# Side-chain replacements in a minibinder for UPF0235 protein OU5_3847

The target is UPF0235 protein OU5_3847.

Target sequence: MSYFRWDGDDLILECHLQPAARSDDFCGLHGDRLKIRLTAPPVEGKANAYLMAFLAKAFGVSKSQVSLISGELNRQKRVRICSPKKLPDLPDLLRPPG

Starting binder, the first parent: PDYLADWDPEEIEEAYENIREQAVRFLASETGAGAEALRRWQRRNKRGALFLLFQHLAEEEARQ

The two are predicted to dock like this:
Amino acid sequence: MSYFRWDGDDLILECHLQPAARSDDFCGLHGDRLKIRLTAPPVEGKANAYLMAFLAKAFGVSKSQVSLISGELNRQKRVRICSPKKLPDLPDLLRPPG
Amino acid sequence: PDYLADWDPEEIEEAYENIREQAVRFLASETGAGAEALRRWQRRNKRGALFLLFQHLAEEEARQ
């Protein structure tokens, strides 16, 4: 199972978060999920805001274009990125053909 | 709450390496123990040190 799919122009990501990190980084895969380290404190809810800001910057969109689909209280999170302007260099991640 | 319930050993090791000096400072403040003794204890008790620091940080956030 891939960690991403396209829904029209929107990108859906399956993520695995590790808070209390030294820096915010993409860290390859953790199982079938994109591993993301975040400097967020390990407190319920805080990681969501850090994740949204990190993804917005990485994909060249505003924070309003990034939304949490599921995983509000879990380290496993599903996220929608509306019409990303750029794609980071991540495993197998390419714009859909055509 | 178990702050590390779904953390695997590799994740604990990475987080410990990131926070080990912060944990020493916190535990020294709480216990009065010497920093070198705490460093030795922490290396043998990485999950425990990480748990105590996470608990402390979560409690600090709740007071704000």

The structures and binding effects described here may be plausible, but all are computed rather than measured.

## 1. W7Y

Which word fits the predicted binding of the W7Y mutant: stronger or weaker?

Result: Weaker. In the parent, loop residue W7 rests against target Q18, P19 and R75. The smaller tyrosine ring may cover this patch less well, but the mutant cannot be placed reliably on the target, so its contacts are unknown.

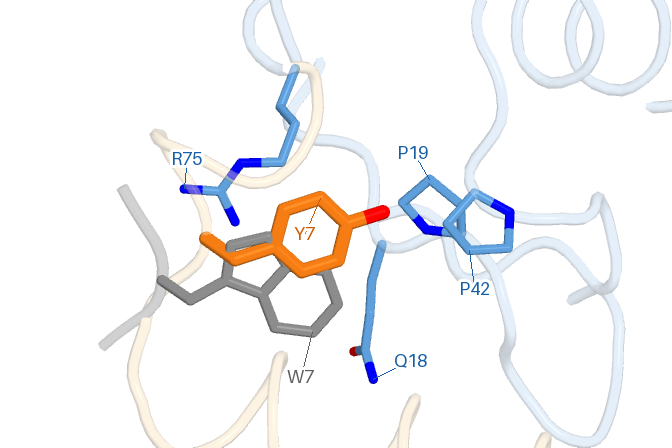
W7Y, with the old side chain gray, the new one orange, and target Q18, P19, P42 and R75 blue. Dashes in these pictures mark polar contacts in a single prediction; the text goes by what most predictions agree on, which may be fewer bonds.

## 2. E14G

Does predicted binding rise after E14G?

Result: No, it falls. E14, in binder helix 1, forms a salt bridge with target K35. Glycine removes the charged side chain and tends to destabilize helices. Either effect could matter, as the mutant's position on the target is uncertain.

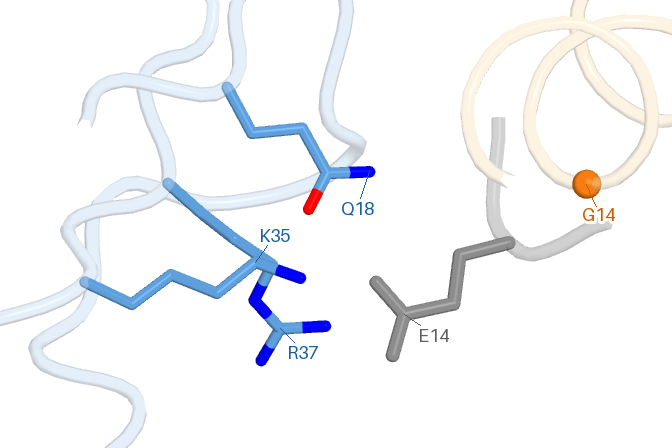
E14G beside target Q18, K35 and R37.

## 3. I19F

How is the I19F mutant expected to compare with the parent?

Result: It probably outperforms the parent by a wide margin, and it becomes the new parent. I19, in binder helix 1, only grazes target A20, whereas phenylalanine lies against both A20 and P41. The larger ring plausibly covers nonpolar surface beyond isoleucine's reach.

The binder also shifts. Its W7 trades target Q18 for A20 and P42, and its E14 gains a hydrogen bond to Q18. Binder E11 loses its hydrogen bond to target H16, and binder N18 leaves target R22. This rearrangement may contribute to the gain.

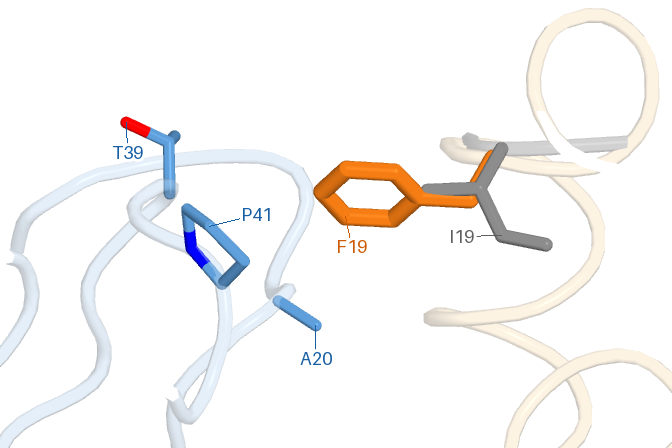
I19F near target A20, T39 and P41, with the old binder laid onto the new pose.

## 4. Q42M

With Q42M as the only difference from the parent, would predicted binding remain the same?

Result: Yes, about the same, and the parent is kept. Neither glutamine nor methionine at this site in binder helix 2 makes lasting contact with the target, which probably explains the indifference.

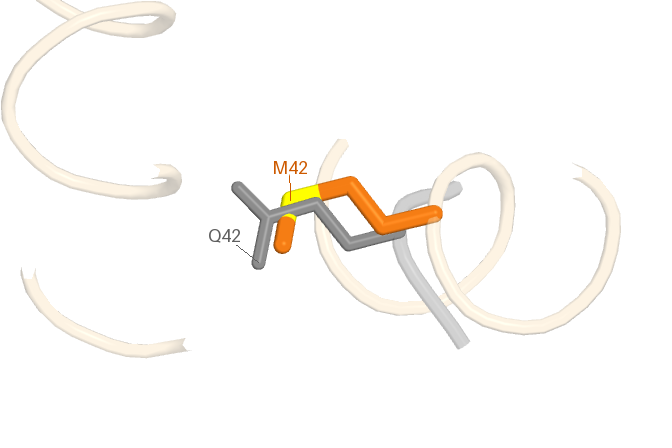
Q42M, with no target residue close enough to be drawn.

## 5. E14V

Would E14V tighten or loosen the modelled grip on the target?

Result: Loosen it, greatly. In the shifted parent, binder E14 hydrogen-bonds to target Q18 and the R22 backbone, lies against A21 and R22, and forms a salt bridge with R37. Short, nonpolar valine cannot supply those polar links. That is a likely cause, although no dependable structure of this complex emerges.

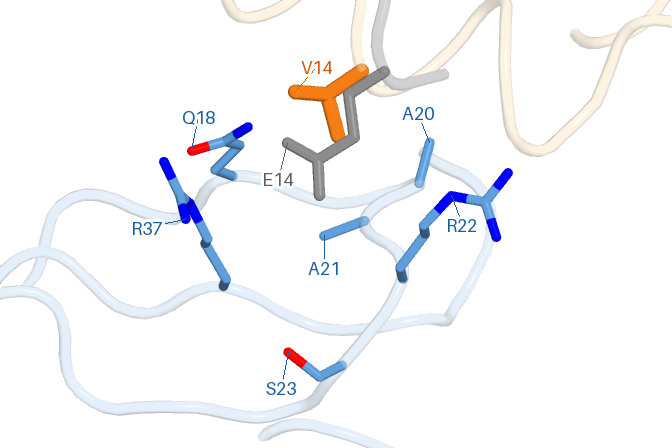
E14V among target Q18, A21, R22 and R37.

## 6. L57F

Is L57F predicted to make the binder stickier?

Result: No, less sticky. L57, in binder helix 3, touches target P41, and phenylalanine reaches V43 as well. However, binder W7, F54 and A58 lose their respective contacts with target P42, P41 and V43. The bulky ring appears to gain its contact at the expense of the surrounding fit.

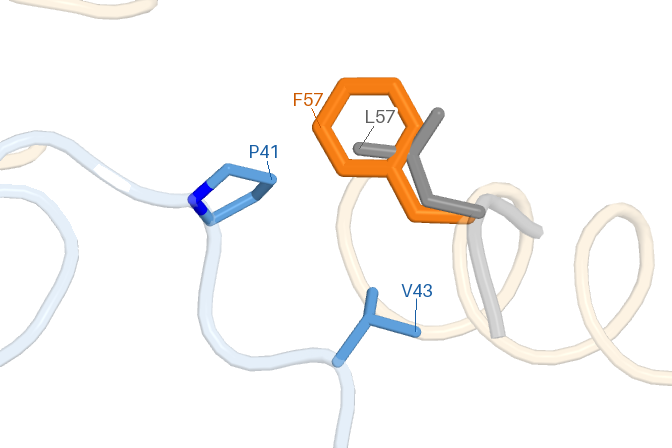
L57F beside target P41 and V43.

## 7. E14Y

Is the computed binding of the E14Y mutant stronger or weaker?

Result: Neither; it is about equal, so the parent stays. Tyrosine keeps the contact with target A21 and the hydrogen bond to the R22 backbone, and it leans on R37 in place of the salt bridge. Glutamate's bond to target Q18 disappears.

Elsewhere, binder E11 gains hydrogen bonds to target H16 and Q18, binder W7 moves from target A20 and P42 to Q18, and binder N18 loses its bond to the target A21 backbone. These changes seem to balance, suggesting that position 14 can do without a negative charge.

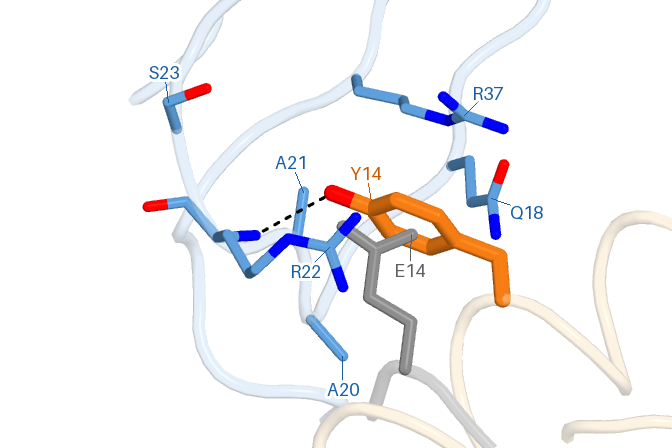
E14Y among target Q18, A21, R22 and R37.

## 8. L57M

Does computed binding rise after L57M?

Result: No, it stays roughly flat, and leucine is retained. Methionine contacts target P41 as leucine does. Flexible and similar in size, it presumably fits where the rigid phenylalanine ring disturbs the packing.

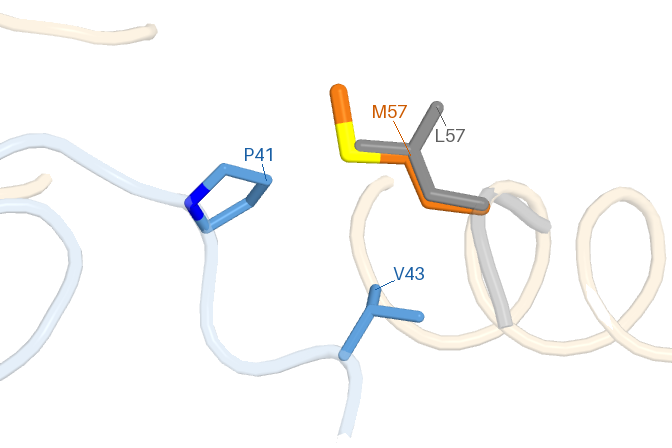
L57M beside target P41 and V43.

## 9. E11L

How should the E11L mutant fare against the parent in the predictions?

Result: It probably underperforms, and badly. E11, in binder helix 1, rests on target Q18 and forms salt bridges with K35 and R75. Leucine offers those positive side chains no partner, which suggests that the charge matters here. The mutant's placement is too uncertain to confirm this.

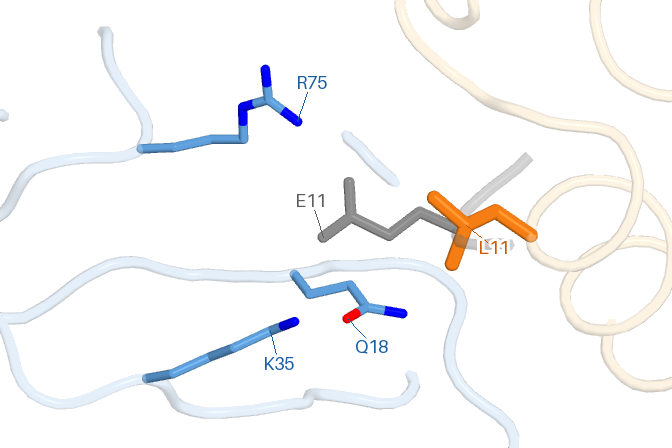
E11L near target Q18, K35 and R75.

## 10. F51Q

If F51Q is the only replacement made to the parent, does modelled binding remain the same?

Result: No, it increases, and I19F/F51Q becomes the parent. Position 51, in binder helix 3, has no persistent target contact before or after. Elsewhere, binder D6 loses its salt bridge to target R75, so the contacts do not explain the gain. A polar residue may simply suit this part of the binder better.

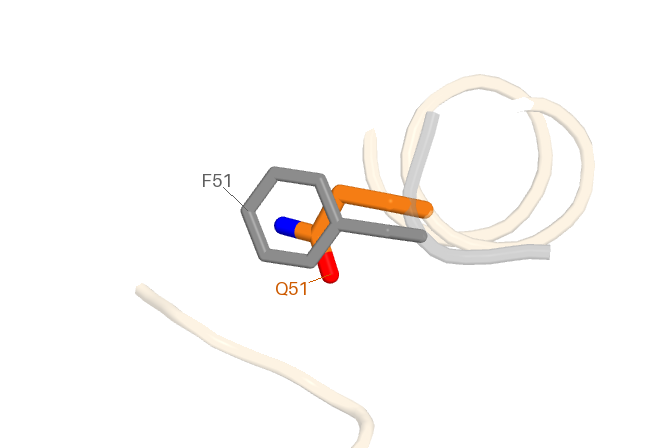
F51Q, with no target residue near enough to be shown.

## 11. A58L

Is A58L expected to tighten or loosen the binder's hold?

Result: Loosen it, sharply. Both alanine and leucine at this site in binder helix 3 touch target V43. With leucine, binder F54 and L57 come away from target P41, and binder W7 from P42. The larger side chain probably wedges the surfaces apart, even though binder D6 regains its salt bridge to target R75.

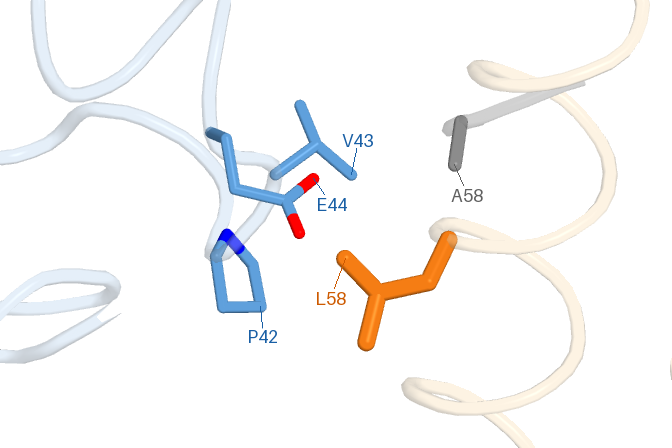
A58L beside target P42, V43 and E44.

## 12. N18V

Does N18V make the binder stickier in the predictions?

Result: No, about equally sticky, and it is not carried forward. N18, in binder helix 1, hydrogen-bonds to the backbone of target A21, while valine instead sits against target R22. The new packing may offset the lost bond, or neither may count for much.

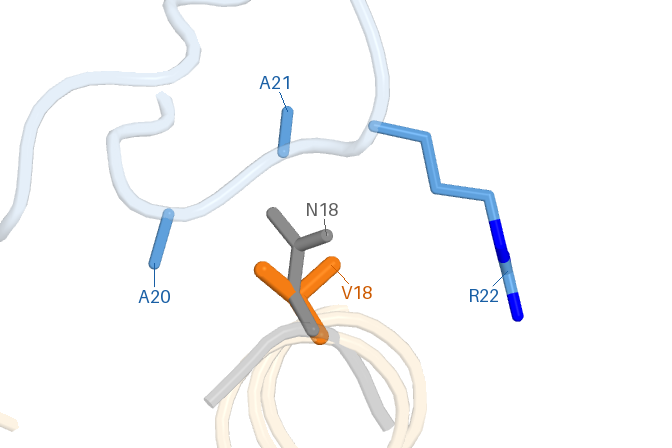
N18V near target A20, A21 and R22.

## 13. A15V

Stronger or weaker: which describes the predicted binding of the A15V mutant?

Result: Much weaker. A15, in binder helix 1, just brushes target A20, and valine makes fuller contact. Yet binder E14 loses its hold on target A21 and the R22 backbone, and binder W7 leaves target P42.

New links from binder D6, W7 and E11 to target R75, Q18 and H16, respectively, apparently fail to compensate. As at binder position 58, there seems to be little room beyond alanine's methyl group.

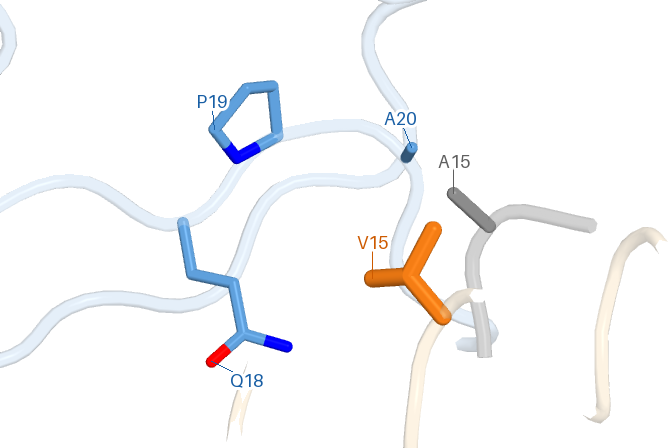
A15V beside target Q18, P19 and A20.

## 14. W7V

Is binding expected to rise after W7V?

Result: No, it falls steeply. In this parent, W7 of the binder loop spans target P19, P42 and R75, but valine touches only R75. Aromatic rings stack well against prolines, and valine is probably too small to reach them.

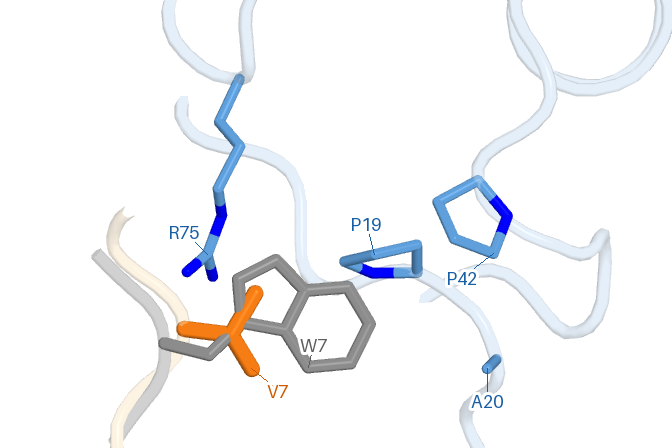
W7V near target P19, A20, P42 and R75.

## 15. W7Y

How does W7Y affect predicted binding compared with the I19F/F51Q parent?

Result: The mutant probably outperforms the parent, and it takes the parent's place. Tyrosine stays against target R75 and exchanges tryptophan's packing with P19 and P42 for a hydrogen bond to the P19 backbone. That bond plausibly outweighs the losses, which include the contact of binder E61 with target V43.

The same replacement lowers predicted binding in the starting design. The shift that accompanies I19F may position the tyrosine hydroxyl for its bond, though a role for F51Q cannot be excluded.

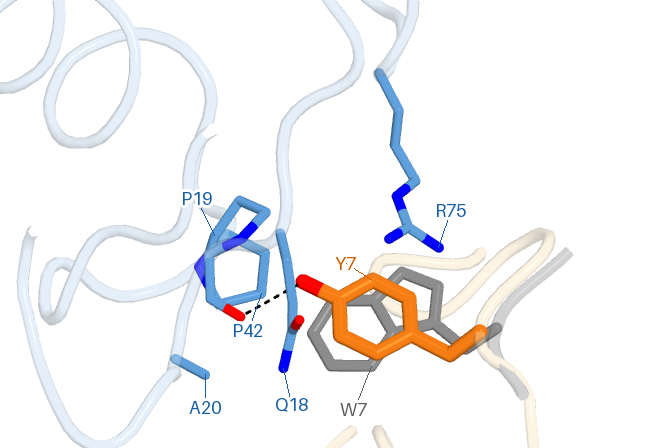
W7Y among target Q18, P19, A20, P42 and R75.

## 16. E14N

Would E14N tighten or loosen the predicted grip?

Result: Loosen it, by a lot. Asparagine still touches target R22 but loses glutamate's links to Q18, A21, R37 and the R22 backbone. Target R75 also loses its hydrogen bond with binder D6 and its salt bridge with binder E11, while binder A15 and E61 gain contacts with target A20 and V43, respectively. Since uncharged tyrosine is tolerated in an earlier parent, short reach is a likelier explanation than lost charge alone.

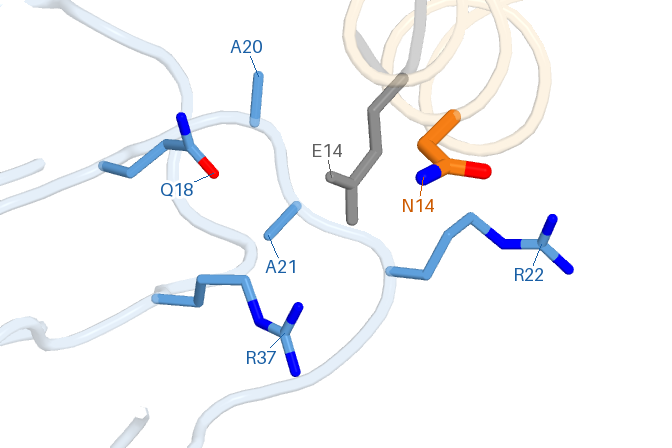
E14N among target Q18, A21, R22 and R37.

## What this target wants from a binder

The best design is W7Y/I19F/F51Q, predicted to bind far better than the starting binder and modelled with a confident interface.

Final sequence: PDYLADYDPEEIEEAYENFREQAVRFLASETGAGAEALRRWQRRNKRGALQLLFQHLAEEEARQ

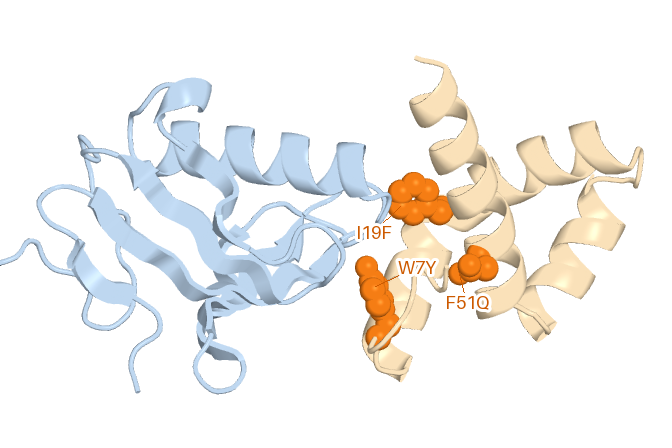
The whole final complex, with the target pale blue, the binder pale orange, and side chains that differ from the start as orange spheres.

The predictions favor an acidic side chain at binder position 11, facing target K35 and R75. At position 14 they favor a long side chain that can hydrogen-bond to the target R22 backbone and reach R37. Glutamate and tyrosine both serve there, while glycine, valine and asparagine fall short.

Aromatic rings do well at binder position 19, where phenylalanine covers target A20 and P41, and at position 7, beside target P19 and R75. At position 7, tyrosine beats tryptophan with I19F/F51Q present but not in the starting design, and valine does poorly.

Against target P41, P42 and V43, the favored binder surface combines F54, leucine or methionine at 57, and alanine at 58. Away from the interface, glutamine is preferred to phenylalanine at binder position 51, for unclear reasons.

The predictions argue against extra bulk at binder positions 15, 57 and 58, where the larger side chains touch the target but cost contacts elsewhere.